# Side-chain swaps in a minibinder against a Planctomycetales DNA methyltransferase

The binder covers a largely helical surface on methylated-DNA--[protein]-cysteine S-methyltransferase from Planctomycetales. This surface joins the N-terminal helix to a helix near the C-terminus of the sequence shown, and it mixes acidic, basic and nonpolar side chains. The binder has 88 residues in three helices, with the first two facing the target. All structures and binding outcomes here are computational predictions, not measurements.

Target sequence: MRQLELQQAVDDYFVTGILDWDLDRLDWQGISPFHRQVLLSCAKIPPGDTQTYGKLAATVGSPLAARAVGGAMANNRWPLVIPCHRVVGSNGKLTGYSGEGGVQTKRKLLDMERKLCKST

Starting binder sequence: SMEEEEREIERQMKELMEVQHRLSKTYFEYYEMGKLFSPEAKEIKRIYMKIKVLLDRMRKALETGELEDFEEEKERLIKEAEELFKAL

A model of the two together, with the target as the first chain:
Amino acid sequence: MRQLELQQAVDDYFVTGILDWDLDRLDWQGISPFHRQVLLSCAKIPPGDTQTYGKLAATVGSPLAARAVGGAMANNRWPLVIPCHRVVGSNGKLTGYSGEGGVQTKRKLLDMERKLCKST
Amino acid sequence: SMEEEEREIERQMKELMEVQHRLSKTYFEYYEMGKLFSPEAKEIKRIYMKIKVLLDRMRKALETGELEDFEEEKERLIKEAEELFKAL
Repeated sequence: MRQLELQQAVDDYFVTGILDWDLDRLDWQGISPFHRQVLLSCAKIPPGDTQTYGKLAATVGSPLAARAVGGAMANNRWPLVIPCHRVVGSNGKLTGYSGEGGVQTKRKLLDMERKLCKST
Repeated sequence: SMEEEEREIERQMKELMEVQHRLSKTYFEYYEMGKLFSPEAKEIKRIYMKIKVLLDRMRKALETGELEDFEEEKERLIKEAEELFKAL
């Protein structure tokens, strides 16, 4: 049942733009405190919105650590559940996405979220 | 027995979730074609959400132990989804 629950949450996302999952259910073992802090802050970015690597770094108290934030995004074990596709370069450029399909997938996910979440 | 009824509901939920998964994949295909506002995509979403409502009721029944017979509702929604898939 729990495997099917995650599948349903992902299916809901592709129909509604919203993925609702309890982050405490993720296996954080082996993830550094810094990476965990970054990933949890990333999870607060609403669907259709973006945040820059630099601003996310400032949010977690390490304003000069934009590259390290990029490392945390690249090592994200839970794409979609933790929405690393919502983190963008300064000036809005879409860079660095470790999910399947790379930058093209990131653009599609953001576009889809903006279209679906107008009606939520 | 109550345990048999719970296992049957769980089996029915799995069947419905499989149909939902197929609906979500098809819905995303319509998004990729630029047809999210088409009558077909709207119908896919409508059936998806009806199944979601039924699944929420089934989960609540399992949580509370207040079990119901969901067979007829399940069969109607599955048939509705199958008819949609044939028309696409």

Every swap is made in the binder. Each design is built from and compared with the running best, which is initially the starting sequence.

## 1. E32K

E32K is predicted to be helpful and becomes the running best. In helix 1, Glu32 forms a salt bridge with target Lys108, whereas Lys32 only grazes that residue. Binder Met13 also loses contact with target Met1. The contacts do not explain the gain, since like charges replace an attractive pair.

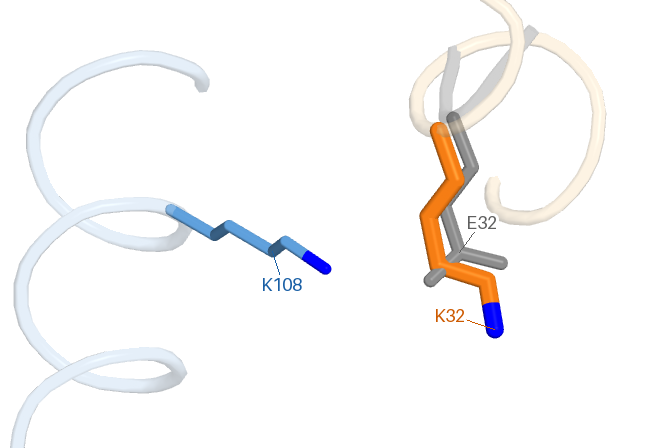
E32K beside target Lys108, with the old side chain in gray, the new one in orange and the target in blue. Dashes in these pictures mark polar contacts in a single prediction; a bond that most other predictions lack is treated as absent in the text.

## 2. Y48H

Y48H is predicted to be very harmful. Tyr48, in helix 2, lies against target Asp11, Asp12 and Val15, and hydrogen-bonds to both the side chain and the backbone of Asp12. Histidine keeps Asp11 and Val15 but loses Asp12, probably because it has less reach. Elsewhere, binder Gln20 and His21 lose contacts with target Gln8 and Gln7, respectively. New contacts, including a salt bridge from binder Arg59 to target Glu5, do not compensate.

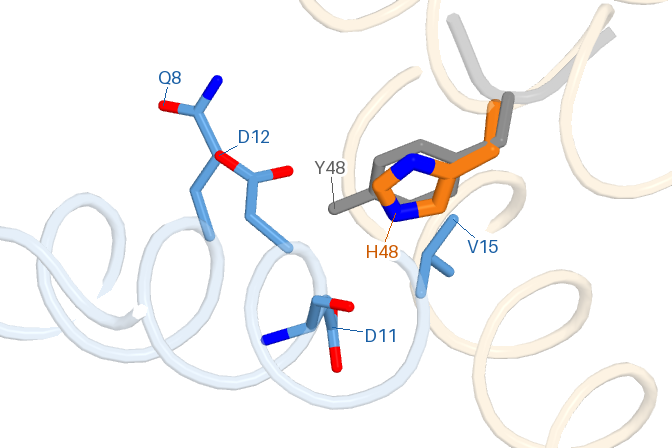
Y48H with target Gln8, Asp11, Asp12 and Val15.

## 3. A87K

The prediction for A87K is neutral, and the running best is unchanged. Neither alanine nor lysine at this helix 3 position makes lasting contact with the target, which likely explains why the added charge matters little.

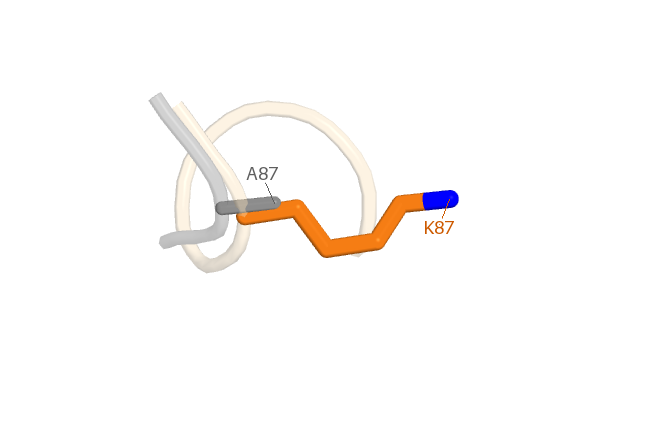
A87K, with no target residue near enough to draw.

## 4. E8R

E8R is predicted to be harmless, though it brings no gain and is not kept. This helix 1 position stays off the interface with either charge. Farther along the helix, Tyr27 loses contact with target Leu116 at no evident cost.

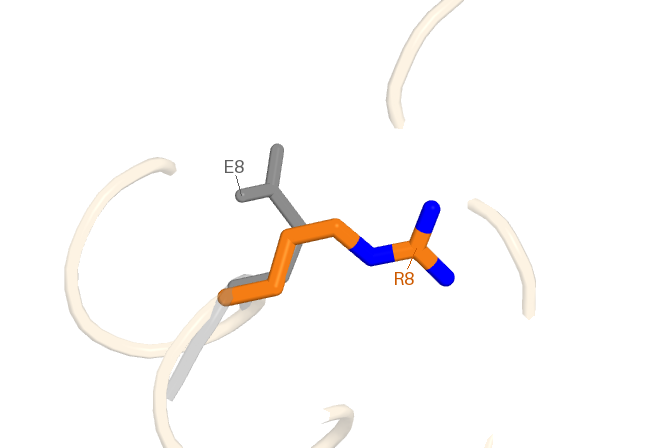
E8R, with no target residue within drawing range.

## 5. K45I

For K45I, the predicted effect is severely harmful. Lys45, in helix 2, rests against target Val15, but with isoleucine the binder can no longer be placed reliably. A nonpolar side chain might seem a good partner for valine, so this contact alone does not explain the result. Lysine's long, flexible chain or its charge may be needed.

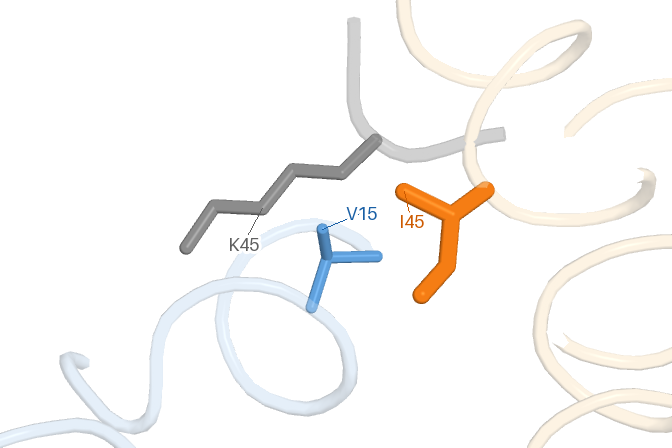
K45I next to target Val15.

## 6. L36F + Y48L + M49S

Together, L36F + Y48L + M49S are predicted to be very harmful, leaving the binding mode uncertain. Beforehand, loop residue Leu36 touches target Leu116, and Met49 in helix 2 brushes target Thr16. Leucine at position 48 cannot reproduce tyrosine's hydrogen bonds to target Asp12. That loss is a plausible cause, but the bulkier Phe36 or smaller Ser49 may contribute.

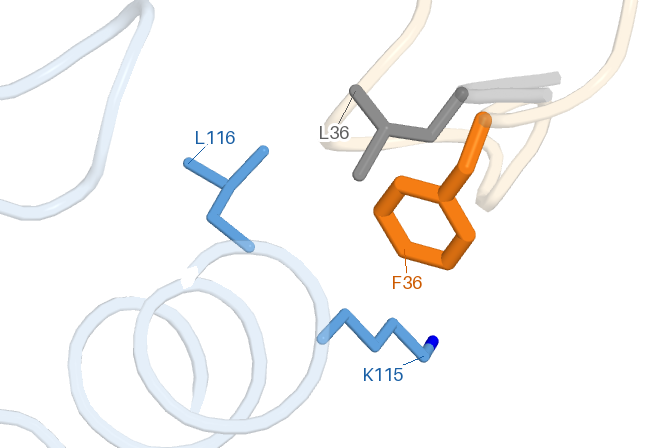
L36F laid onto the earlier design's pose, with target Lys115 and Leu116.

## 7. R59N

R59N is predicted to be harmful. Arg59 reaches from helix 2 to hydrogen-bond with target Gln8, while the shorter asparagine makes no stable contact. Binder Gln20 loses its hydrogen bond to Gln8 as well, suggesting that the two binder residues cooperate in holding this glutamine.

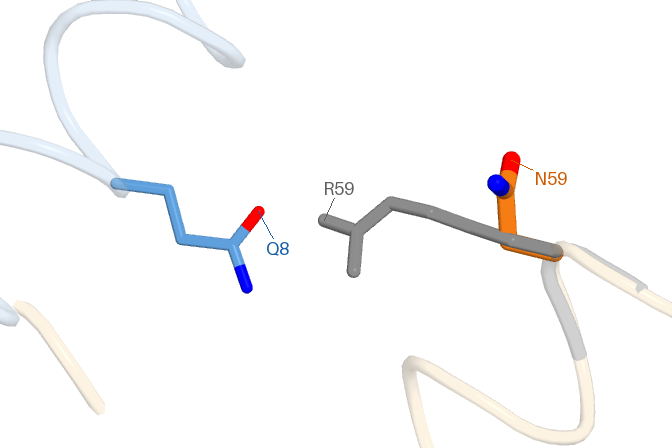
R59N near target Gln8.

## 8. M17F

M17F comes out as harmless in the prediction and is not carried forward. Met17, in helix 1, contacts target Leu4. Phenylalanine retains that contact and extends to target Met1 and Gln8. There appears to be room for a ring here, but covering more surface yields no clear benefit.

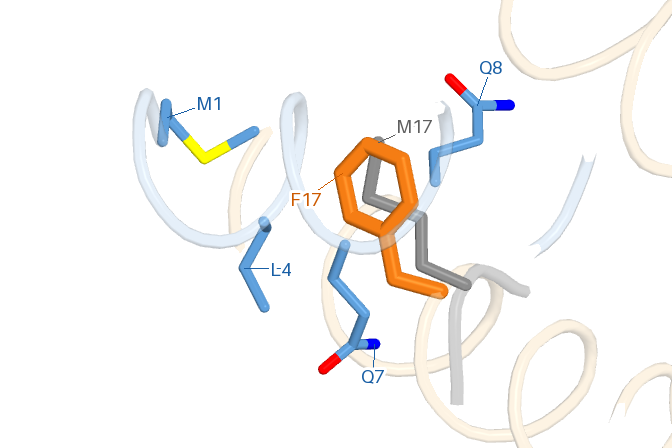
M17F with target Met1, Leu4, Gln7 and Gln8.

## 9. Y31H + Y48Q + L55K

The combination Y31H + Y48Q + L55K is predicted to be highly harmful, and no dependable arrangement of the complex emerges. Tyr31, in helix 1, normally lies against target Asp111 and Met112 and hydrogen-bonds to Asp111 and the Lys108 backbone. Histidine may be too short to do the same. Gln48 also removes the ring beside target Asp12, while Lys55 adds charge in helix 2 where leucine only skims target Gln8. Their effects cannot be separated.

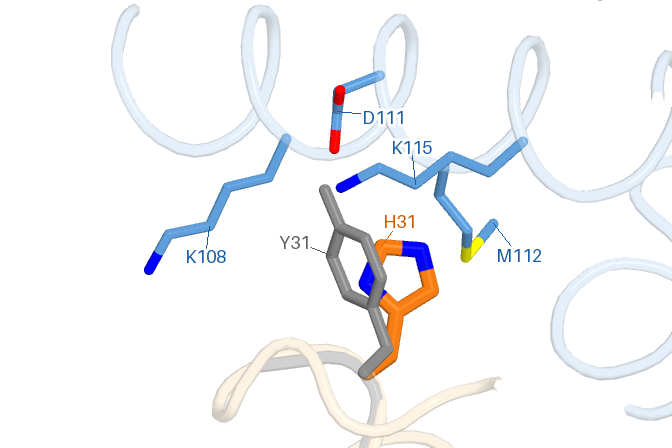
Y31H laid onto the earlier design's pose, with target Lys108, Asp111, Met112 and Lys115.

## 10. K14V + H21K + K52R

K14V + H21K + K52R is also predicted to be very harmful, with the binder's position left unresolved. In helix 1 of the running best, Lys14 touches target Leu4, and His21 contacts target Gln7 and hydrogen-bonds to Asp11. In helix 2, Lys52 forms a salt bridge with target Asp12. Arginine preserves that positive charge, so the shorter Val14 or the loss of the His21 ring is a likelier cause, although this design isolates neither.

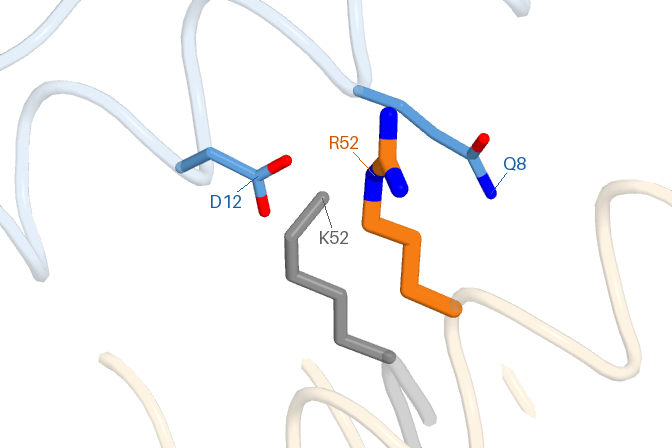
K52R with target Gln8 and Asp12.

## 11. Y27H + K32E + D56K

Y27H + K32E + D56K is predicted to be helpful, and all three swaps enter the running best. In helix 1, Tyr27 lies against target Val15 and Leu116. His27 keeps Val15, gives up Leu116 and gains a hydrogen bond to the backbone of target Phe14. K32E reverses the first swap and restores the salt bridge with target Lys108. Position 56, in helix 2, has no persistent target contact before or after.

Elsewhere, binder Met17 gains target Gln8, binder Leu36 gains target Lys115, and the hydrogen bond from binder Ser24 shifts to the backbone of target Asp11. The new His27 bond is a plausible source of the improvement, but no swap can be credited alone. The restored salt bridge is a doubtful explanation, given that removing it earlier was favorable.

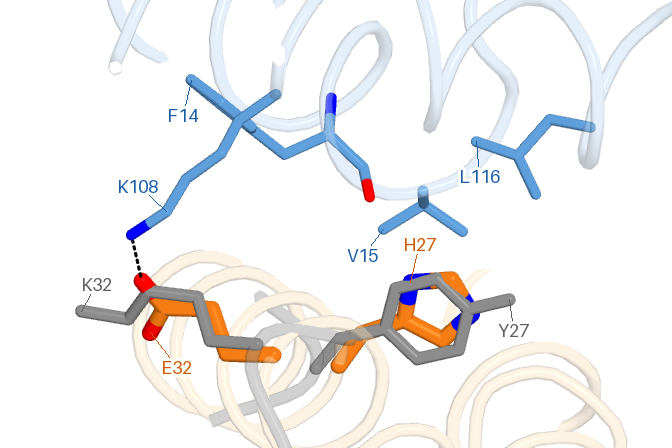
Y27H and K32E with target Phe14, Val15, Lys108 and Leu116.

## 12. E10L

With E10L, the predicted effect is neutral, so Glu10 stays. Glutamate at this helix 1 position scarcely meets target Met1, whereas leucine settles against it. The nonpolar pairing may add little because Met1 lies at the chain's end, outside the helix.

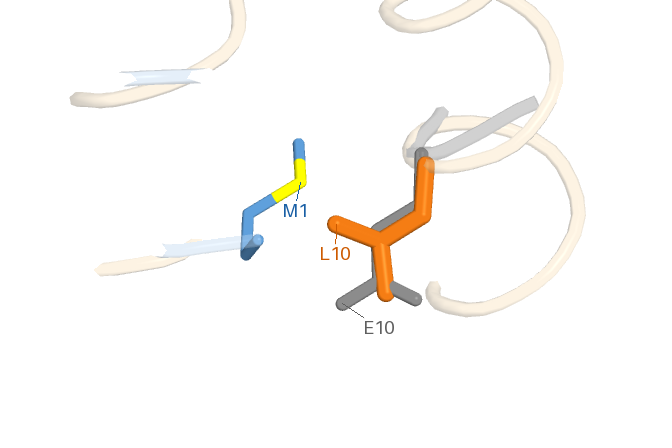
E10L beside target Met1.

## 13. E10S + H27F + K45L

The swaps E10S + H27F + K45L are predicted to be strongly harmful, and the binder has no well-defined placement. Ser10 replaces a residue that only brushes target Met1. Phenylalanine cannot make the His27 hydrogen bond to the target Phe14 backbone, though the earlier Tyr27 designs manage without it. Leu45 removes the lysine beside target Val15, echoing K45I and making it a reasonable, unproven suspect.

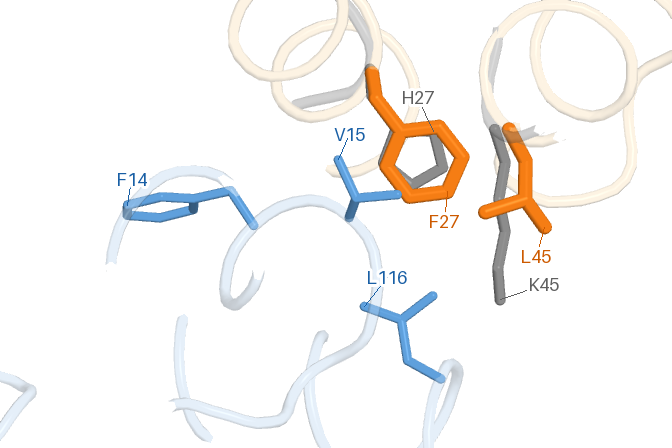
H27F and K45L laid onto the earlier design's pose, with target Phe14, Val15 and Leu116.

## 14. H21W + Y31V + K52N

A large harmful effect is predicted for H21W + Y31V + K52N, which gives no trustworthy binding geometry. Tryptophan may crowd the site where His21 meets target Gln7 and Asp11. Valine lacks the hydroxyl that links Tyr31 to target Asp111 and the Lys108 backbone. Uncharged asparagine cannot replace the Lys52 salt bridge to target Asp12. Any of these could be responsible.

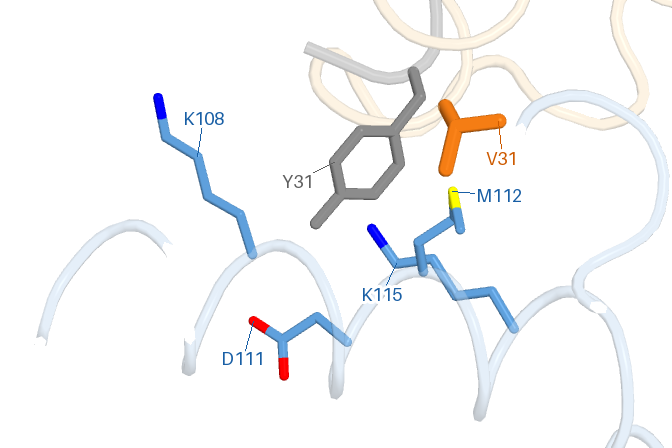
Y31V with target Lys108, Asp111, Met112 and Lys115.

## 15. E32L + L36E + Y48D

E32L + L36E + Y48D is predicted to be severely harmful, again without a reliable binding mode. Leu32 cannot form a salt bridge with target Lys108, although that pairing has been dispensable before. Glu36 puts a charge where leucine rests on target Lys115 and Leu116. Asp48 replaces tyrosine with a short acid facing target Asp11 and Asp12, so repulsion may compound the lost packing.

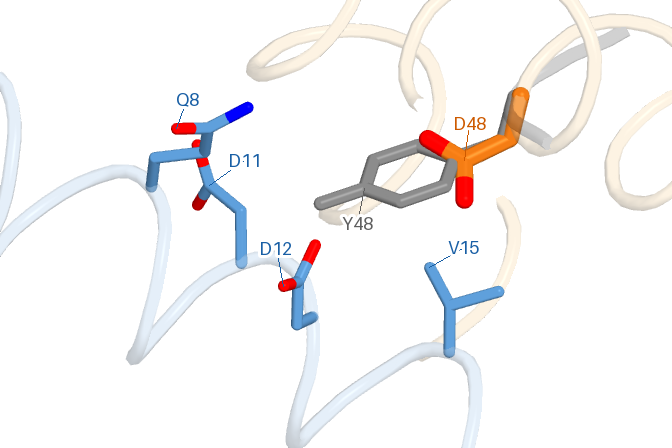
Y48D laid onto the earlier design's pose, with target Gln8, Asp11, Asp12 and Val15.

## 16. Q20N + H27V + Y48N

In combination, Q20N + H27V + Y48N are predicted to be very harmful, and how the binder sits becomes unclear. Asn20, in helix 1, may fall short of the hydrogen bond that glutamine makes to target Gln8. Val27 has no side-chain donor for the target Phe14 backbone. Asn48 is polar but probably too small to span target Asp11, Asp12 and Val15. The outcome fits the other Tyr48 replacements without singling out this one.

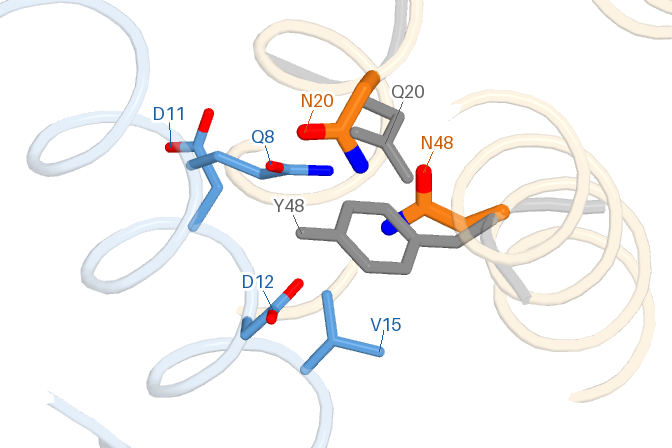
Y48N and Q20N laid onto the earlier design's pose, with target Gln8, Asp11, Asp12 and Val15.

## 17. K52R

On its own, K52R is predicted to be harmless, and the running best retains lysine. Arginine preserves both the packing and the salt bridge with target Asp12, so either long cation appears suitable. This points toward K14V or H21K as the problem in design 10, though the background sequence differs.

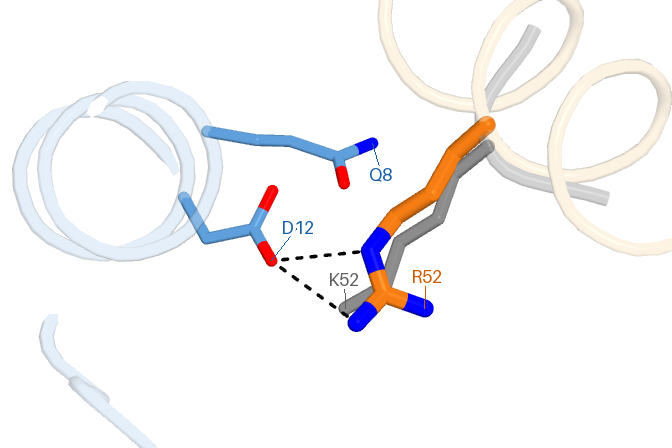
K52R alongside target Gln8 and Asp12.

## The best design and what the target wants

Design 11 is the best overall, with a confidently modelled interface and much better predicted binding than the start. Because position 32 returns to glutamate, its net changes are Y27H + D56K.

Final binder sequence: SMEEEEREIERQMKELMEVQHRLSKTHFEYYEMGKLFSPEAKEIKRIYMKIKVLLKRMRKALETGELEDFEEEKERLIKEAEELFKAL

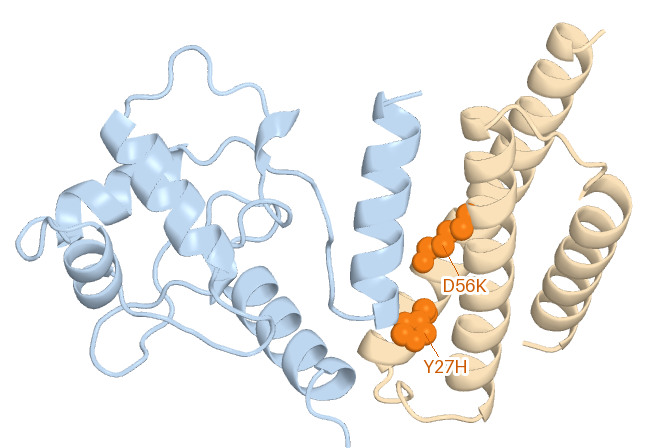
The whole final complex, with the target in pale blue, the binder in pale orange and side chains that differ from the start as orange spheres.

On the target's N-terminal helix, the predictions favor binder Tyr48, whose ring and hydroxyl together engage Asp11, Asp12 and Val15. They also favor Lys45 beside target Val15 and the long reach of Arg59 toward target Gln8. Single swaps support each of these choices. Target Asp12 accepts either lysine or arginine at binder position 52.

Other preferences rest on combined swaps or modelled contacts and are less certain. Binder Gln20, His21, Ser24 and His27 supply hydrogen bonds along the stretch from target Gln8 to Phe14. Toward the C-terminal helix, the aromatic Phe28 and Tyr31 cover target Met112, with the tyrosine also bonding to Asp111 and the Lys108 backbone. Nonpolar Leu36 and Phe37 in the binder's loop meet target Lys115.

Binder positions 8, 10, 17 and 87 tolerate their single swaps, and position 32 can carry either charge. Extra contact near target Met1 offers little. The predictions argue most clearly against replacing Tyr48 with a smaller residue, exchanging Lys45 for a branched nonpolar side chain, or shortening Arg59.